Engineer: The target is a response regulator from Cystobacterineae, possibly just one domain of it: MARASWPCAEPERRSEAVAPRRILLVEDNVDILEAMRELLEEMGHLVEVSSDGVEGANRLLELRPDVALVDIGLPGIDGYEVARRVRSAPGGDDFYLIALTGYGGSETKAKVLAAGFDVHMVKPLSLSDLPRLVEQSRPAR

The starting nanobody, numbered sequentially along its chain: QVQLVESGGGLVQAGGSLRLSCAASGFTDTINRAAWYRQAPGKEREWVAAIVTVGGITKYADSVKGRFTISRDNAKNTVYLQMNSLKPEDTAVYYCYVTLWGRYWGQGTQVTVSA

Predicted starting complex, target first:
Amino acid sequence: MARASWPCAEPERRSEAVAPRRILLVEDNVDILEAMRELLEEMGHLVEVSSDGVEGANRLLELRPDVALVDIGLPGIDGYEVARRVRSAPGGDDFYLIALTGYGGSETKAKVLAAGFDVHMVKPLSLSDLPRLVEQSRPAR
Amino acid sequence: QVQLVESGGGLVQAGGSLRLSCAASGFTDTINRAAWYRQAPGKEREWVAAIVTVGGITKYADSVKGRFTISRDNAKNTVYLQMNSLKPEDTAVYYCYVTLWGRYWGQGTQVTVSA
């Protein structure tokens, strides 16, 4: 059983450049999972992966990523239940959760948001959209 | 470009009330989720309350439950935080947080509660 943990990284100084994000990707399709991991890592991010919903929910709570991308169609529990579990846990409202679906539409978006996701993304993903989605604006301190 | 403008902060005596507003502009879609965070001097930013647009589901931090109410006006893309029975420990800069396509933070509004 592989041990799930972020690399032991020092906090990086934030500058005008985009700082690496810690990303959890929950996706059961191996080809999609590896393609997305490679893309996100090429962008300079730290990526952890999970291929089922139960592990995904547990690792989300353990790792506390800067952003989680969660496919809805997962084995075990589905992505809706992943979001519900995470949002119900202590500190669960601090997560940035992006749902991945094969289909868009107002009914699907409504179910995604009601489950606790912040953003609904329809696959296949656009290379131009990923930087904006995984980055965040910050208030002036 | 998305912009968030907080208002409604100020100085108030303990036991008093304030209503914070956060007007979101620069987009055509409705807000997906909204939240308020706060940061007291020398402390980390902490989550206070959240609302999900679909169904109007609200959640609150234990420290404010029963005293604060988060709400929104879909037509205006505005988020509110009604703060009642204010305590000196509620003193902080309050930040609006919203998501739609991406996530966005306001610049913050100061709330000061005097004893």

Analyst: All structures and binding effects here are computed, not measured.

Engineer: The first step makes N32R in CDR1, with T99S and Y104F in CDR3. What do the old residues touch?

Analyst: The binder's Asn32 rests against target Leu113, and both it and Thr99 hydrogen-bond to the backbone of target Asp118. Tyr104 only grazes target Arg132 and Ser137. Computed binding goes down sharply, and no reliable pose emerges. Disturbing both backbone bonds may be responsible, but the edits cannot be separated. The starting design remains the template.

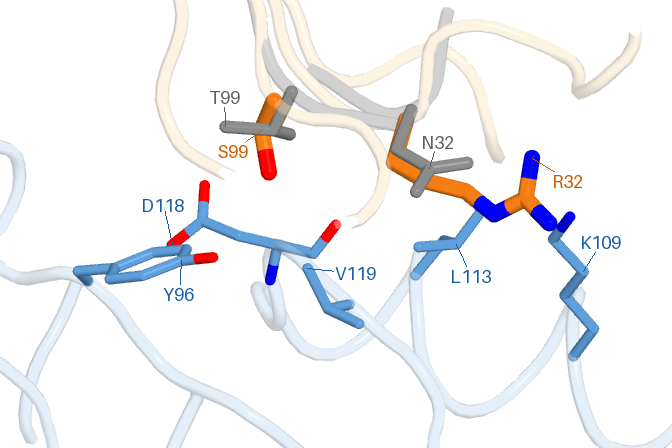
N32R and T99S on the template's pose near target Leu113 and Asp118, with old side chains gray, new ones orange and target residues blue. Each close-up shows one of several predicted models, with close polar atoms joined by dashes; a bond that most other predictions lack is treated as absent in the text.

Engineer: What about N32W with Y104W, leaving Thr99 alone?

Analyst: These replace the same asparagine beside target Leu113 and Asp118, and the same lightly touching tyrosine. Again there is a large drop in computed binding, with no dependable placement. Tryptophan may be too bulky where a small amide reaches the target backbone, though either edit could contribute.

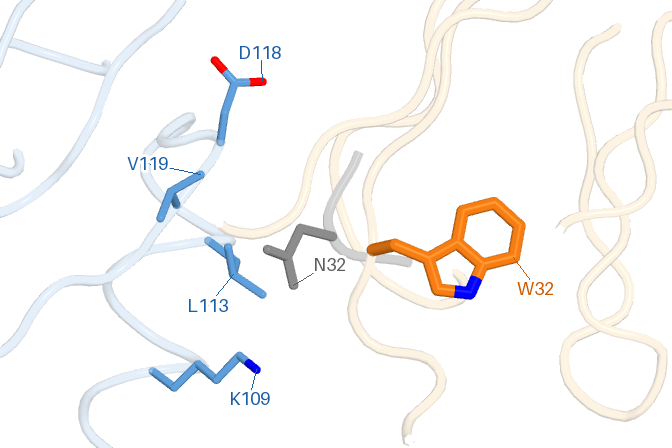
N32W overlaid on the template's pose, beside target Lys109, Leu113 and Asp118.

Engineer: Next come K59F in CDR2 and R103Y in CDR3.

Analyst: The binder's Lys59 forms a salt bridge with target Asp93 and a hydrogen bond to the Arg87 backbone. Its Arg103 lies against target Tyr96 and hydrogen-bonds to Gln136 and the Asp66 backbone. Computed binding goes down steeply, leaving the pose uncertain. Aromatic rings probably cannot replace these long, charged hydrogen-bond donors.

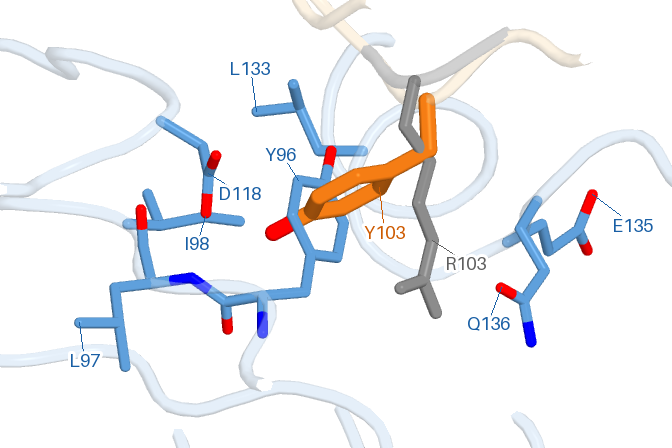
R103Y placed on the template's pose, near target Tyr96 and Gln136.

Engineer: And L100Y by itself, in CDR3?

Analyst: Leu100 just brushes target Asp118 and Val119. With tyrosine, computed binding goes up, and this becomes the template. The new ring touches the same residues just as lightly, while the binder's Tyr95 loses its contact with target Pro139. The contacts do not explain the gain.

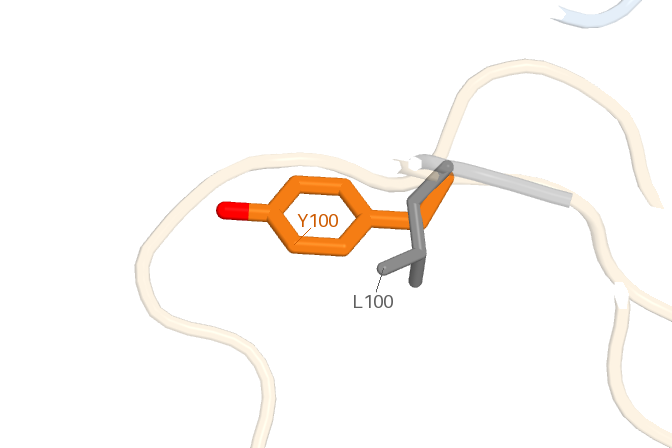
L100Y, with no target residue close enough to be drawn.

Engineer: With Tyr100 in place, what do Y97F and G102A do?

Analyst: Both CDR3 residues make only glancing contact, Tyr97 with target Tyr96 and Asp118, and Gly102 with target Tyr96, Val119, Leu133 and Gln136. Computed binding goes far down, and the complex cannot be placed with confidence. Small as the edits are, the loop may depend on the tyrosine's hydroxyl or on backbone angles that glycine allows.

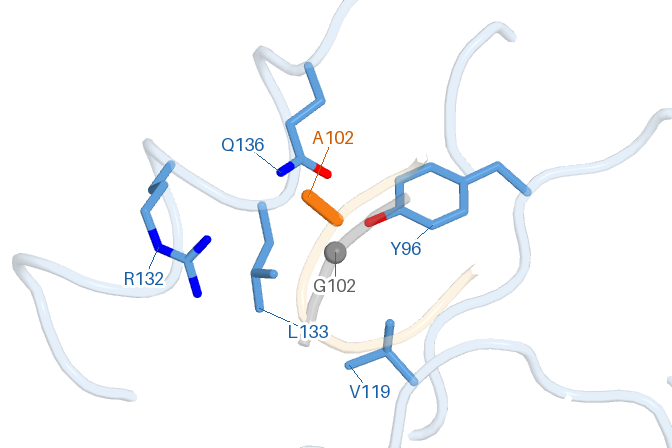
G102A superimposed on the template's pose, near target Tyr96, Leu133 and Gln136.

Engineer: Suppose the step combines N32E, T99S and Y100W.

Analyst: Asn32 and Thr99 still bond to the backbone of target Asp118, which Tyr100 merely skims. The result is a large fall in computed binding, without a trustworthy pose. Glutamate would bring negative charge near that aspartate, and its carboxylate cannot donate a hydrogen bond, though the other edits may share the blame.

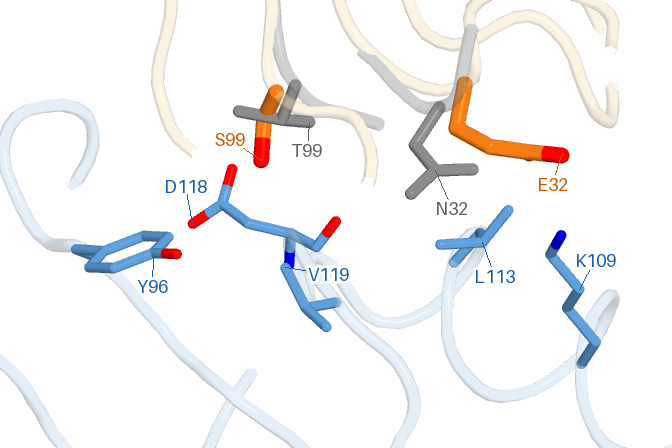
N32E and T99S on the template's pose, around target Leu113 and Asp118.

Engineer: How does R33Y fare alone, in CDR1?

Analyst: The binder's Arg33 lies against target Asp118 and forms a salt bridge with it, despite the like charge of target Arg87 nearby. Computed binding goes down heavily, and no convincing pose remains. This single edit shows that the position matters, probably because neutral tyrosine cannot pair with the aspartate's charge.

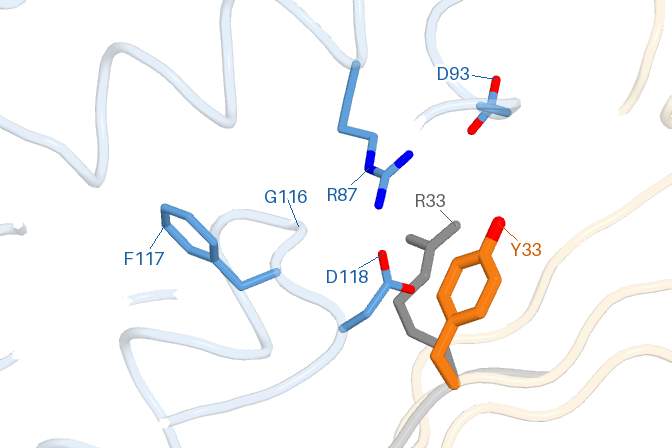
R33Y overlaid on the template's pose, among target Arg87, Asp93 and Asp118.

Engineer: Now take N32K with W101M.

Analyst: Asn32 has its usual contacts with target Leu113 and Asp118, while Trp101 in CDR3 covers target Val119, Met121, Asp129 and Leu133. Down goes computed binding, by a wide margin, with no settled pose. Lysine might seem suited to a site near an aspartate, but the asparagine's partner is the backbone, where geometry may matter more than charge. Methionine's share is unknown.

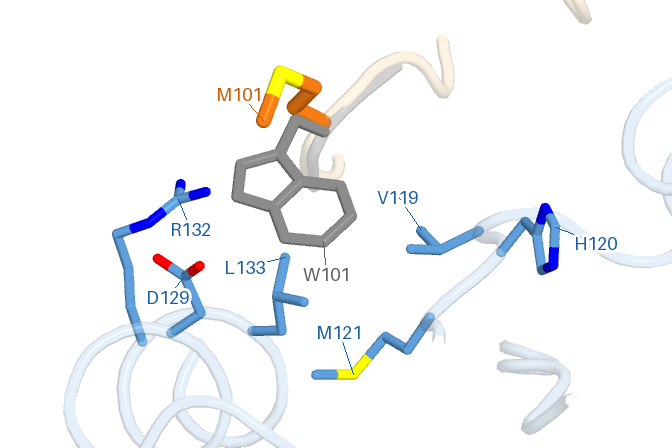
W101M on the template's pose, facing target Val119, Met121 and Leu133.

Engineer: What happens with N32Y and Y100D?

Analyst: They remove the asparagine's bond to target Asp118 and the tyrosine's faint contact with Asp118 and Val119. Computed binding goes down a long way, and the placement is unreliable. A ring may fit poorly at binder position 32, and the new aspartate could be repelled by the target's.

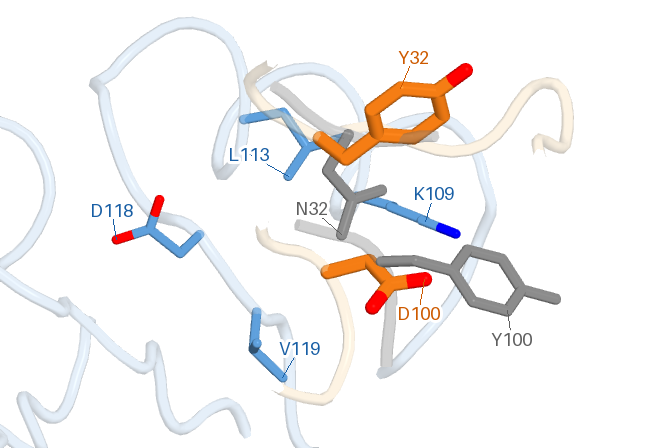
N32Y and Y100D laid onto the template's pose, near target Leu113, Asp118 and Val119.

Engineer: And N32Y together with I31F and W101L?

Analyst: Ile31 in CDR1 has no lasting target contact, Asn32 holds the target's Asp118 backbone, and Trp101 covers the patch around target Met121. Computed binding drops sharply here too, with no firm pose. Every replacement of Asn32 so far accompanies such a drop, which makes it the common suspect, although it is never edited alone.

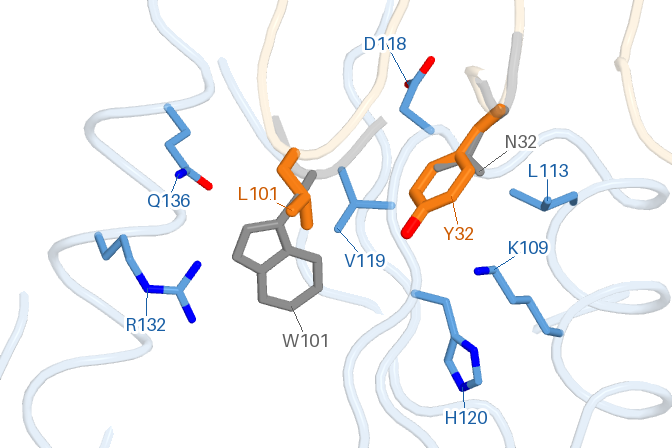
N32Y and W101L, with target Leu113, Asp118, Val119 and Arg132.

Engineer: This step makes G56N in CDR2, plus Y100G and W101Q.

Analyst: Gly56 makes no steady contact, Tyr100 grazes target Asp118 and Val119, and Trp101 sits on the largely hydrophobic Met121 patch. Computed binding goes up, so all three edits enter the template.

Asn56 stays off the target, Gly100 still skims the same residues, and Gln101 only brushes target Arg132 and Leu133. The binder's Thr99 now meets target Tyr96 and bonds to the Asp118 side chain instead of its backbone, while binder Arg45 leaves target Pro139. A more flexible loop may let Thr99 settle differently, but no single edit can be credited. The tryptophan's broad contact is dispensable in this combination.

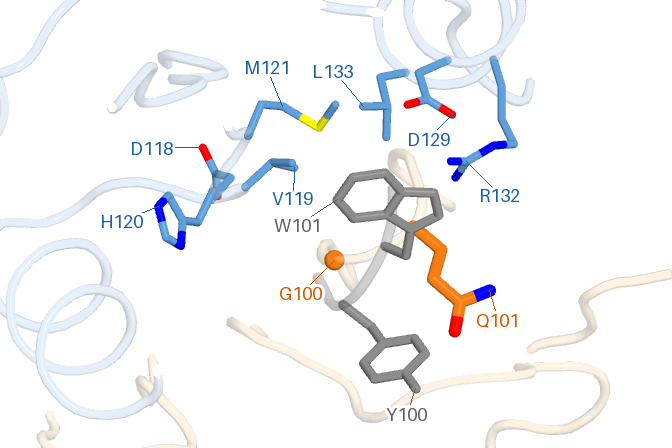
W101Q and Y100G, beside target Asp118, Val119, Arg132 and Leu133.

Engineer: From there, what about I57V and G102R?

Analyst: Ile57 in CDR2 rests on target Ala114, and Gly102 lightly touches target Tyr96 and Leu133. Computed binding goes down markedly, and the pose shifts. Val57 has no steady contact, Arg102 only grazes target Tyr96 and Gln136, and binder Trp105 comes off target Pro139. Valine may be too short, or arginine may distort the loop.

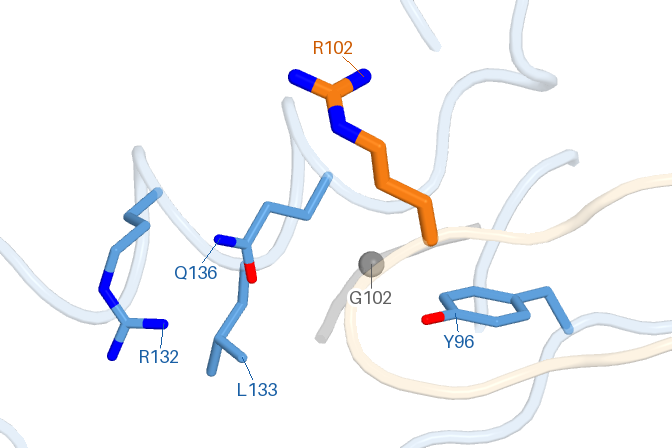
G102R, near target Tyr96, Leu133 and Gln136.

Engineer: What comes of pairing I31F with Y104F?

Analyst: Neither Ile31 nor Tyr104 touches the target consistently in this template. With the pair, computed binding goes up, and both are carried forward.

Phe31 remains out of contact, but Phe104 settles against target Ala140. Binder Arg33 now leans on target Arg87, and binder Arg103 gains a bond to the target's Asp94 backbone and contact with Pro139, which binder Trp105 gives up. Dropping the hydroxyl plausibly suits the nonpolar alanine, though Phe31 could help indirectly. Both edits appeared earlier alongside Asn32 replacements, adding to the suspicion on that position.

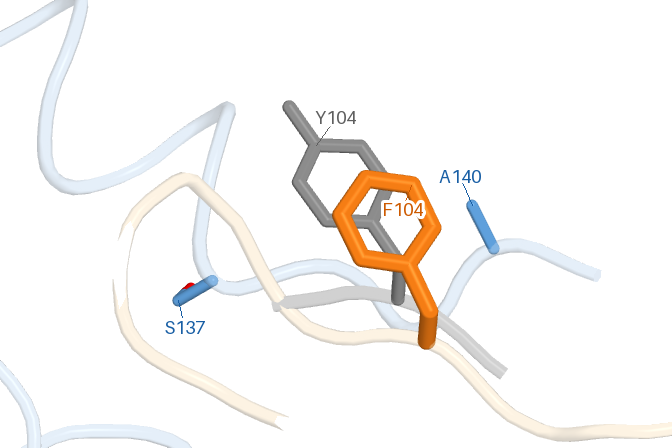
Y104F, beside target Ser137 and Ala140.

Engineer: Consider R33Y, G100R and G102H together.

Analyst: Arg33 now forms salt bridges with target Asp93 and Asp118. Gly100 skims target Asp118 and Val119, and Gly102 skims target Tyr96 and Gln136. A steep fall in computed binding follows, with no credible pose. R33Y did the same alone, so losing its charge may be enough, leaving the glycine edits hard to judge.

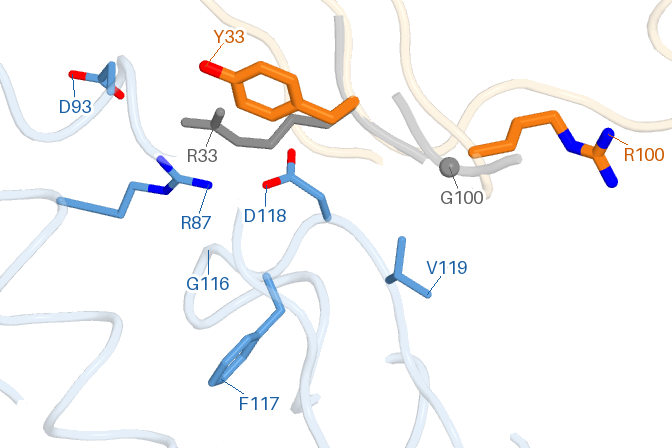
R33Y and G100R on the template's pose, near target Arg87, Asp93 and Asp118.

Engineer: How about G100E and R103I?

Analyst: Gly100 sits lightly by target Asp118 and Val119. Arg103, though near target Arg21, hydrogen-bonds to the target backbone at Asp66, Asp94 and Ser137, and lies against Tyr96 and Pro139. Computed binding goes down substantially as the pose moves.

Ile103 keeps the contact with target Tyr96 and makes a backbone bond with Gln136, but arginine's network is gone. Glu100 barely reaches target Asp118, binder Ile57 leaves target Ala114, and binder Thr99 returns to the Asp118 backbone. New contacts from binder Tyr97 and Trp105 do not compensate. Isoleucine's lack of side-chain donors is a likely cause, perhaps with repulsion between the acids.

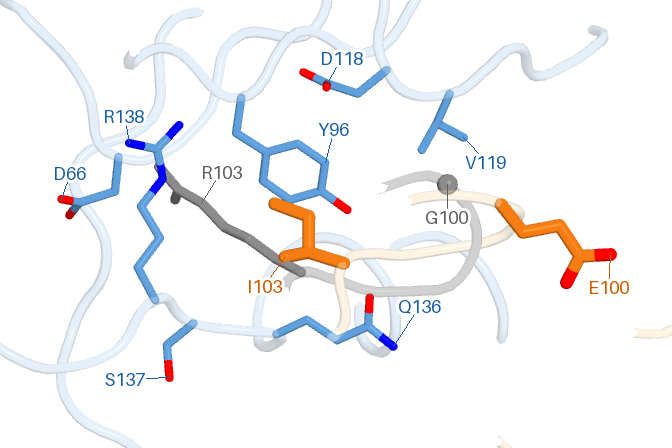
R103I and G100E, with target Asp66, Tyr96, Asp118 and Ser137.

Engineer: And Y97W on its own?

Analyst: The binder's Tyr97 only just touches target Tyr96, yet computed binding goes down by a large amount. Trp97 grazes target Asp93 and Asp118. Binder Arg103 gains a salt bridge to target Asp118, but binder Tyr37 loses its bond to the Asp93 backbone, and binder Val52 and Val54 lose contact with target Leu113 and Ala110, respectively. The larger ring seems to unsettle the interface around it.

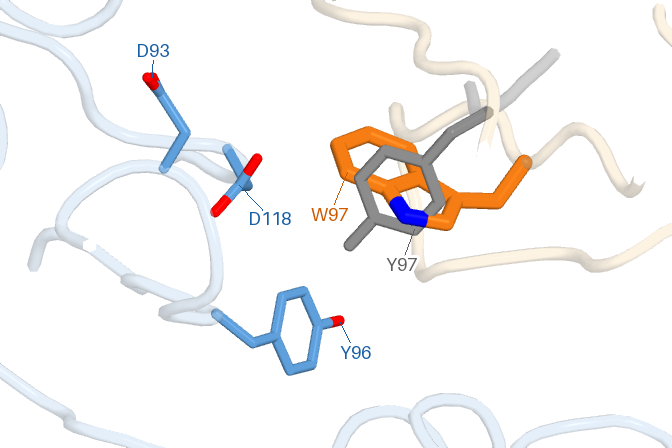
Y97W, among target Asp93, Tyr96 and Asp118.

Engineer: Which design is best overall?

Analyst: The template carrying I31F, G56N, L100G, W101Q and Y104F. Its computed binding is far above the start's, and its interface is predicted with confidence: QVQLVESGGGLVQAGGSLRLSCAASGFTDTFNRAAWYRQAPGKEREWVAAIVTVGNITKYADSVKGRFTISRDNAKNTVYLQMNSLKPEDTAVYYCYVTGQGRFWGQGTQVTVSA

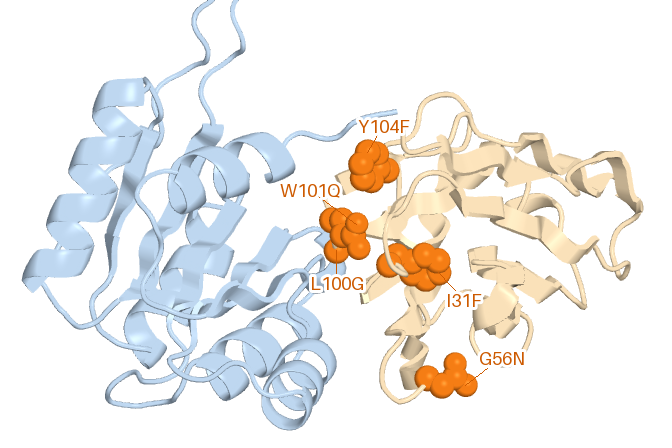
The whole final complex, with the target pale blue, the binder pale orange and side chains that differ from the start as orange spheres.

Engineer: So what does this target want from a binder?

Analyst: The predictions favor positive and polar side chains facing its acidic patch. Binder Arg33 pairs with target Asp93 and Asp118, Lys59 with Asp93, and Tyr37 bonds to Asp94. The binder's small Asn32 and Thr99 hydrogen-bond to target Asp118, while its Arg103 reaches across target Tyr96 to backbone groups. Arg33 has the most direct support, since it is edited alone.

Nonpolar contacts complete the modelled interface, with binder Val52, Val54 and Ile57 on the target helix bearing Ala110, Leu113 and Ala114, and binder Phe104 on target Ala140. Binder positions 100 and 101 need no bulk, as glycine and glutamine serve together.

The predictions argue against tyrosine at binder position 33 and tryptophan at 97. Less certainly, because those edits come in groups, they discourage replacing Asn32, Lys59 or Arg103, or adding a side chain at Gly102.